# Shaping a nanobody against a helicase surface

Our target is a helicase C-terminal domain-containing protein from Gammaproteobacteria, possibly just one domain of it.

Target sequence: MNLASQWTQDPAHVEIEVTVENQADIDQRVYMVSDDDKQRLLVNLLQQESFERVMVFGNRRDLVRKLDDVLKKAGVSVAMLSGDVPQNQRIKTLESFREGEIQVLVATDVAGRGIHIEDVSHVINYTLPEDPEDYVHRIGRTGRAGAKGVSISFVGEEDAFSLPEIERYINDKLPCVHPPEGML

Starting nanobody: QVQLQESGGGLVQAGGSLRLSCAASRSLSDDFAMNWYRQPPGMQRELVATILSTGSTFYADSVKGRFTISRDRARNTVYLQMNSLKPEDTGVYYCNAYERNRDGDGSKHYWGQGTQVTVSS

The site centers on the target's helical residues E157, E158, A160, F161, L163 and P164. Nearby lie M32 on a strand, D35 in a helix, and a loop running through C176 and H178. The nanobody meets this surface with its CDR loops and part of its framework. Numbering is sequential along each chain, rather than by an antibody scheme.

Every structure and outcome here is a computed prediction, untested by experiment. Each round mutates the nanobody and compares it with the best design so far.

## Round 1: Y98F and R100F

We begin in CDR3. Y98 hydrogen-bonds to the target's D35 and E158 and packs against E157, E158 and F161. R100 lies against E158 and F161, forming a salt bridge with E158. Both become phenylalanine.

The pair ranks worse, and the model cannot place it reliably. Losing a hydroxyl and a positive charge beside acidic residues could explain this, though we cannot separate the two.

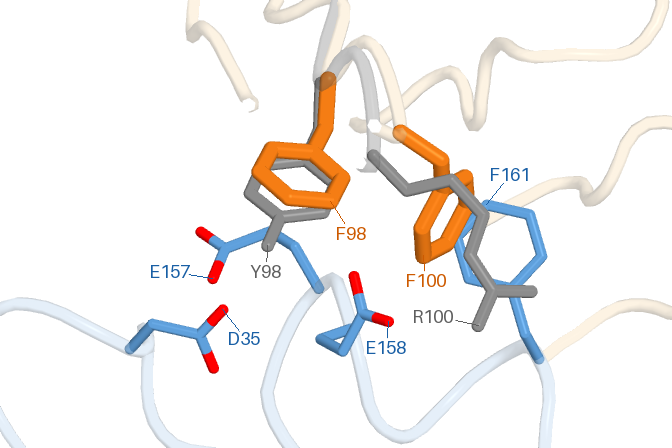
Y98F and R100F overlaid on the earlier pose near target D35, E157, E158 and F161, with old side chains gray, new ones orange and the target's residues blue. In every panel, a dashed line is a polar contact in that particular model; some don't hold up in repeat predictions, and the text doesn't count them.

## Round 2: A33W

In CDR1, little A33 rests against the target's F161. Tryptophan takes its place.

This is a predicted loss, with no dependable binding arrangement. There may be too little room beside F161 for a double ring.

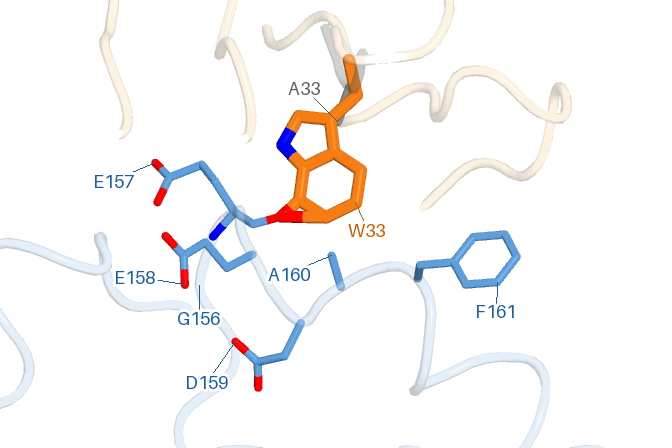
A33W beside the target stretch from G156 to F161.

## Round 3: Y98N

Now Y98 alone changes, trading the ring that lies against the target's E157, E158 and F161 for asparagine.

Predicted binding is weaker, and the pose becomes uncertain. Asparagine can donate hydrogen bonds, but probably lacks tyrosine's reach and packing surface.

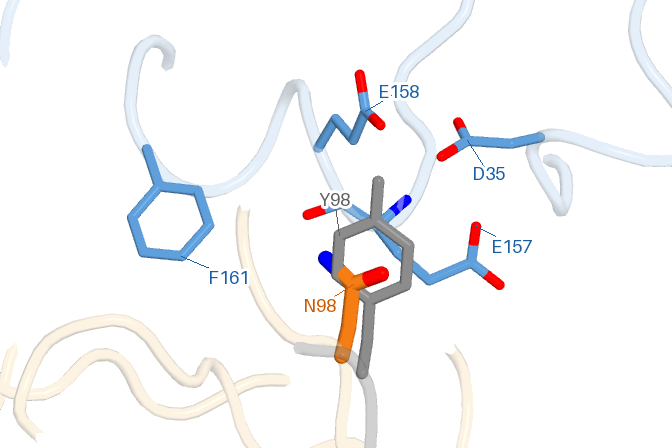
Y98N near target D35, E157, E158 and F161.

## Round 4: A33F and R100A

Both positions touch the target's F161. A33 grows into phenylalanine, while R100, the partner of target E158, shrinks to alanine.

The combination is predicted to be deleterious and yields no trustworthy pose. Crowding at 33, the missing salt bridge, or both could be responsible.

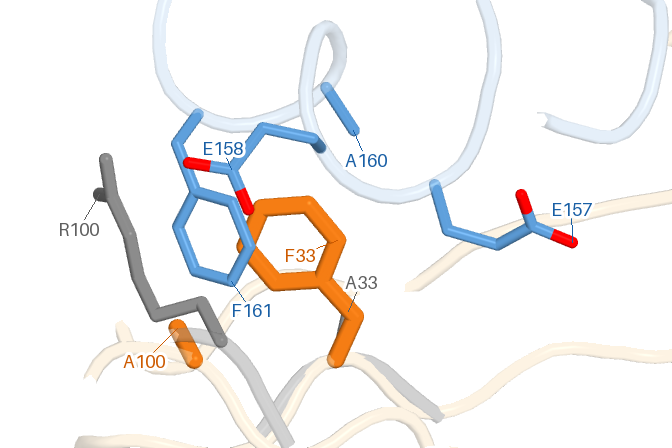
R100A and A33F overlaid on the earlier pose, with target E157, E158, A160 and F161.

## Round 5: Y98H

Next, histidine replaces Y98, offering another polar ring where tyrosine bonds to the target's D35 and E158.

It ranks worse, leaving the complex poorly defined. The smaller ring may not manage to pack and reach those carboxylates at once.

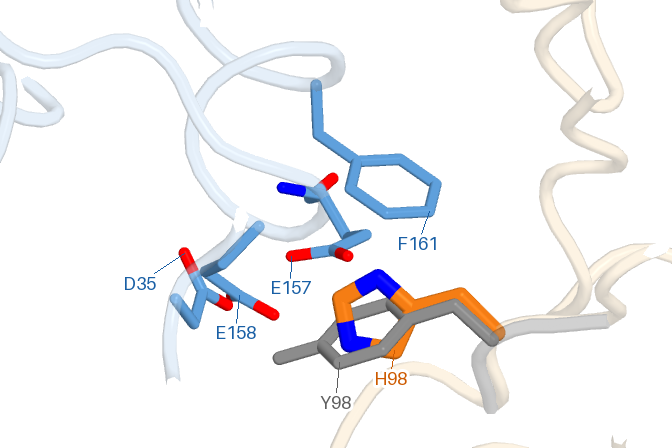
Y98H overlaid on the earlier pose beside target D35, E157, E158 and F161.

## Round 6: Y98E

Here glutamate takes over Y98's place among the target's D35, E157, E158 and F161.

The mutation is predicted to diminish binding, and no reliable pose emerges. Besides removing the ring, it brings a negative charge toward acidic neighbors, which probably repel it.

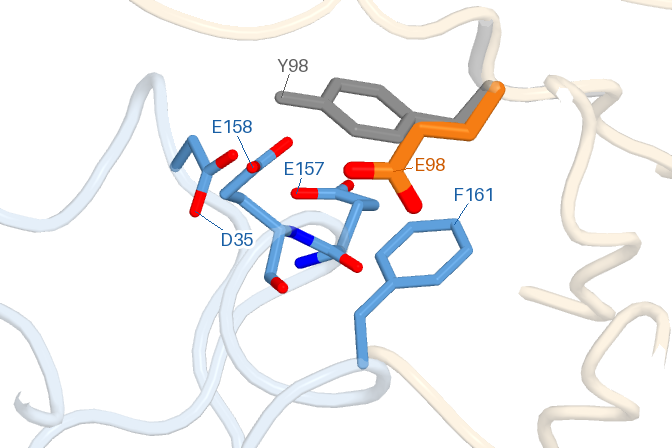
Y98E overlaid on the earlier pose, with target D35, E157, E158 and F161.

## Round 7: L52D and S56I

We move to CDR2, where L52 packs against the target's A160 and F161, and S56 just grazes P164. They become aspartate and isoleucine, respectively.

The result is a predicted loss, with the nanobody's placement in doubt. Burying a charge against a hydrophobic patch is a plausible cost, but S56I may also contribute.

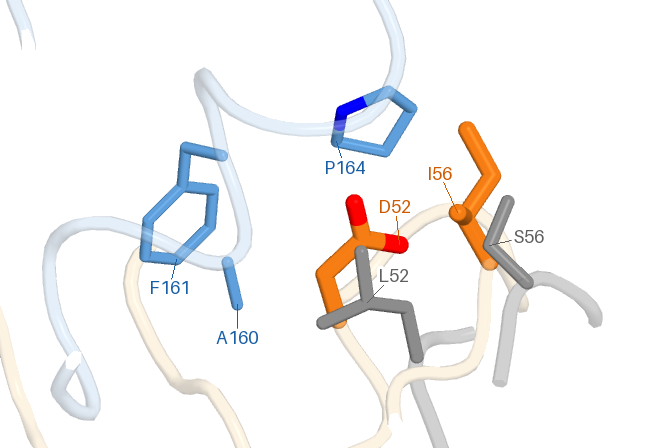
L52D and S56I near target A160, F161 and P164.

## Round 8: L52W and R100F

This time L52, over the target's A160 and F161, becomes tryptophan. R100, paired with target E158, becomes phenylalanine.

Predicted binding weakens, again without a settled pose. Tryptophan may be too bulky, and phenylalanine cannot form the salt bridge; either might suffice.

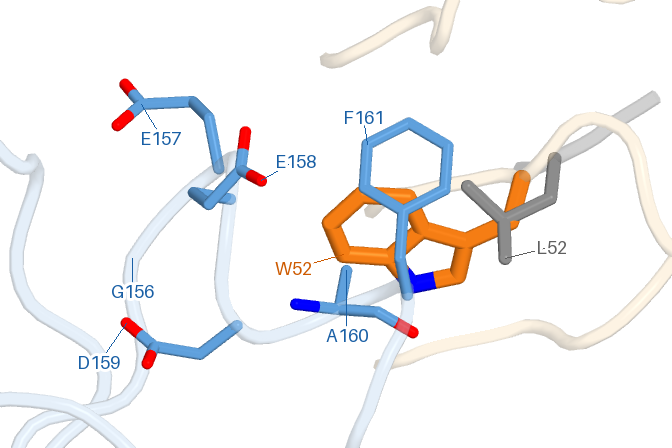
L52W overlaid on the earlier pose along target G156 to F161.

## Round 9: Y98Q

Glutamine now stands in for Y98, bringing a longer amide than asparagine to the target's D35 and E158.

This variant ranks worse and cannot be positioned with confidence. A flexible polar chain seems a poor substitute for a broad, rigid ring.

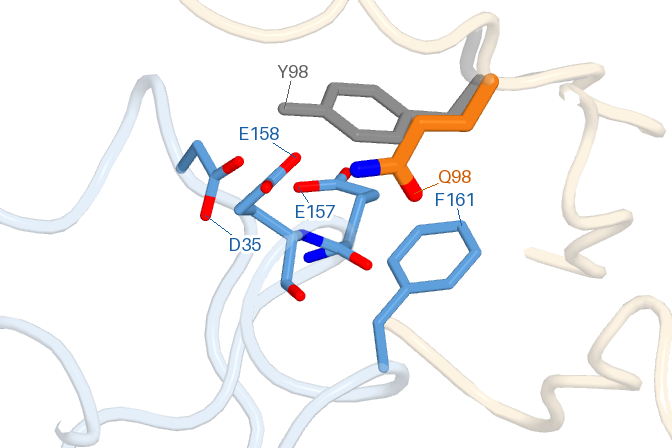
Y98Q overlaid on the earlier pose near target D35, E157, E158 and F161.

## Round 10: R100M

R100 both packs against the target's E158 and F161 and pairs with E158's charge. Methionine keeps a long side chain but is neutral.

The swap is predicted to be deleterious, and the pose is unresolved. Because R100 changes alone, we can infer that its charged tip probably matters. After these ten rounds, the starting nanobody is still the best design so far.

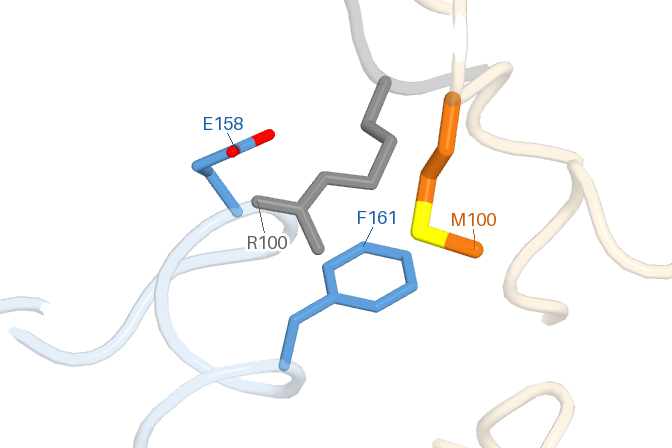
R100M overlaid on the earlier pose beside target E158 and F161.

## Round 11: D31E and S56D

D31 in CDR1 brushes the target's F161, and S56 in CDR2 brushes P164. They become glutamate and aspartate.

Together they give a predicted gain, and both are carried forward. E31 still only skims F161, while D56 now packs against P164. The target's R168 is nearby and could welcome a negative charge, but neither mutation can take the credit alone.

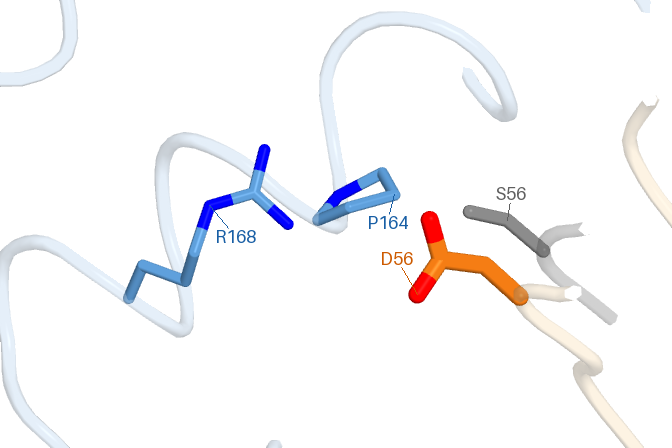
S56D with target P164 and R168.

## Round 12: Y98R

In this updated design, Y98 packs against the target's E157, E158 and F161 and hydrogen-bonds to E158. We try arginine.

Predicted binding is much weaker, with no credible pose, so tyrosine stays. Opposite charge alone apparently cannot make up for the ring's fit.

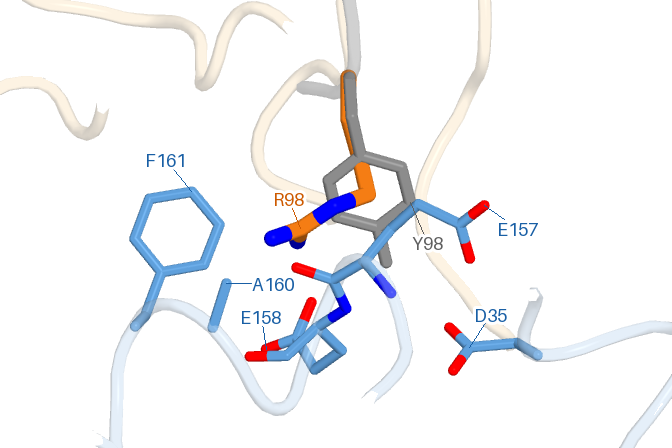
Y98R overlaid on the earlier pose among target D35, E157, E158, A160 and F161.

## Round 13: F32Y

F32 in CDR1 makes only glancing contact with the target's F161. Tyrosine adds a hydroxyl to its ring.

This ranks far better and becomes the best design so far. Yet Y32 hardly touches F161 either. The differences appear in the framework: Y37 packs against target S34, M43 against E181, and Q44 bonds to the backbone of P179, while A60 leaves H178. The nanobody may sit slightly differently, but the local contacts do not explain the gain.

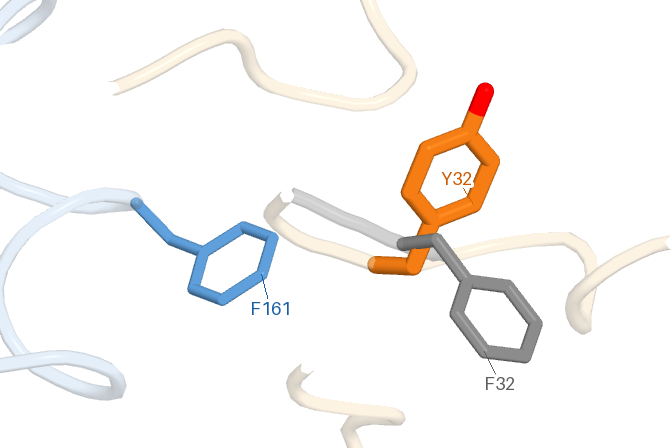
F32Y beside target F161.

## Round 14: R100N

Asparagine replaces R100, shortening the side chain that lies along the target's F161 and salt-bridges to E158.

We see a large predicted loss and no reliable placement, so arginine stays. With methionine, this suggests that neither neutral length nor short-range polarity can replace a long, positive side chain.

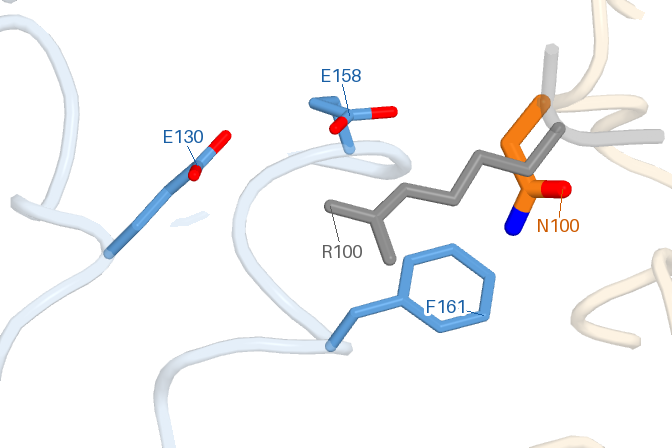
R100N overlaid on the earlier pose, with target E130, E158 and F161.

## Round 15: Y59E and N96V

Y59 in CDR2 lightly touches the target's M32 and C176, and N96 in CDR3 grazes E157. They become glutamate and valine.

The pair is predicted to diminish binding sharply and is dropped. Neither new residue keeps steady contact with the target. Framework M43 also loses target E181, and Q44 loses its bonds to the backbone of P179 and P180. One or both original residues may help hold the nanobody's binding face in shape.

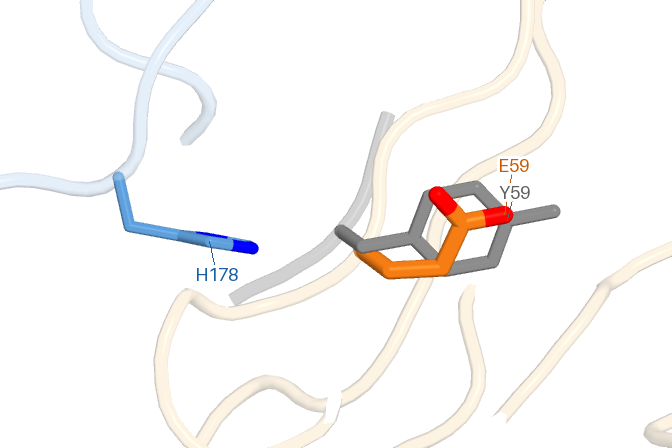
Y59E near target H178, with the old binder overlaid on the new pose.

## Round 16: F58I

F58 in CDR2 now packs against the target's M32, V155, A160 and L163. Isoleucine is also hydrophobic, but smaller and branched.

The mutation is predicted to be beneficial, and we keep it. I58 holds on to A160 and L163, giving up M32 and V155 for P164. Elsewhere, L47 gains a backbone hydrogen bond with target H178, and R100 and R102 form salt bridges with target E130, while Q44 releases the backbone of P179, P180 and G182. The smaller side chain may let the nanobody settle more favorably against the helix.

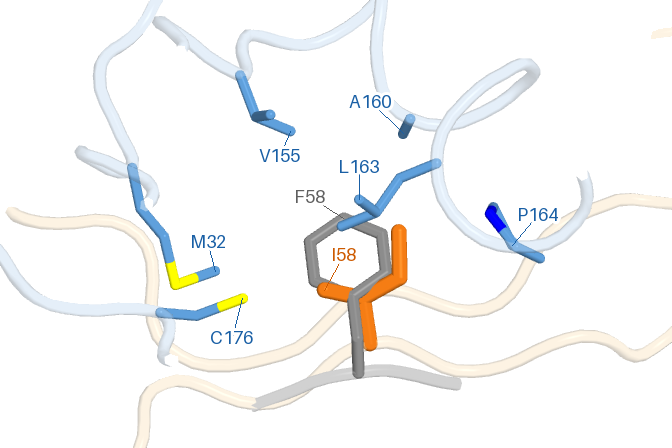
F58I among target M32, V155, A160, L163, P164 and C176.

## Round 17: Y98L

Y98 still packs against the target's E157, E158 and F161 and bonds to E158. Leucine offers a purely hydrophobic alternative.

It ranks far worse and is set aside. L98 touches the same residues but cannot make the hydrogen bond. The nanobody's S107 picks up a bond to E158, while R100 stops packing there and R102 loses its salt bridge to target E130. Tyrosine probably helps organize CDR3 as well as supplying its own contacts.

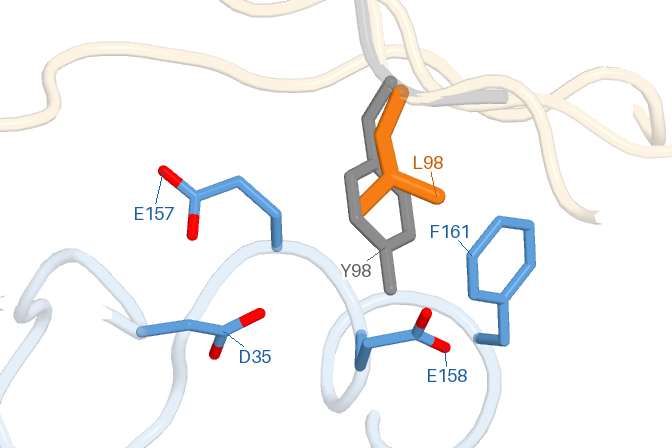
Y98L with target D35, E157, E158 and F161.

## Round 18: S53G and I58F

In CDR2, S53 just reaches the target's F161 and becomes glycine. I58, against target A160, L163 and P164, returns to phenylalanine.

Predicted binding is far weaker, and neither mutation is kept. G53 has no steady target contact, and F58 swaps P164 for M32 and V155 again. E46 and L47 lose their hydrogen bonds with target H178, and D61 shifts its packing from target P175 to V177. This agrees with round 16's preference for isoleucine, though glycine may also loosen the loop.

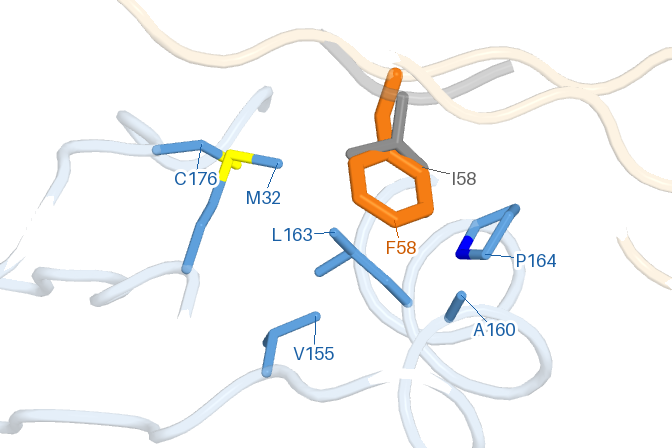
I58F among target M32, V155, A160, L163, P164 and C176.

## The final design

The overall best comes from round 16 and carries D31E, F32Y, S56D and F58I. It ranks far better than the start, and its interface is predicted with confidence. In this model, E31 packs against the target's F161 and D56 forms a salt bridge with R168.

Final nanobody: QVQLQESGGGLVQAGGSLRLSCAASRSLSDEYAMNWYRQPPGMQRELVATILSTGDTIYADSVKGRFTISRDRARNTVYLQMNSLKPEDTGVYYCNAYERNRDGDGSKHYWGQGTQVTVSS

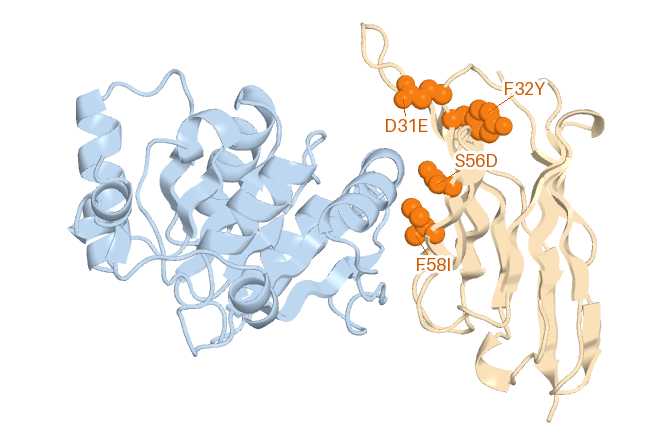
The whole final complex, with the target pale blue, the nanobody pale orange and the side chains that differ from the start as orange spheres.

## What this target wants from a binder

Around the target's acidic E130, E157 and E158, the predictions favor tyrosine at binder position 98 and arginine at 100, supported by R102 and H109. Every replacement tried at 98 or 100 ranks worse, so preserve the ring with its hydroxyl and the long positive side chain.

Across the target's A160, F161, L163 and P164, they favor modest hydrophobic side chains: alanine at 33, isoleucine at 58 and probably leucine at 52, which never changes alone. Avoid large rings at 33 and 58, and be wary of bulk or charge at 52.

At the rim, they favor tyrosine at 32 and the acidic pair E31 and D56. The modelled framework completes the interface: Y37 meets target S34 and E157, while E46, L47, A60 and D61 engage M32 and the loop around C176 and H178. Finally, treat lightly touching positions such as 53, 59 and 96 with care, since variants that alter them carry large predicted losses.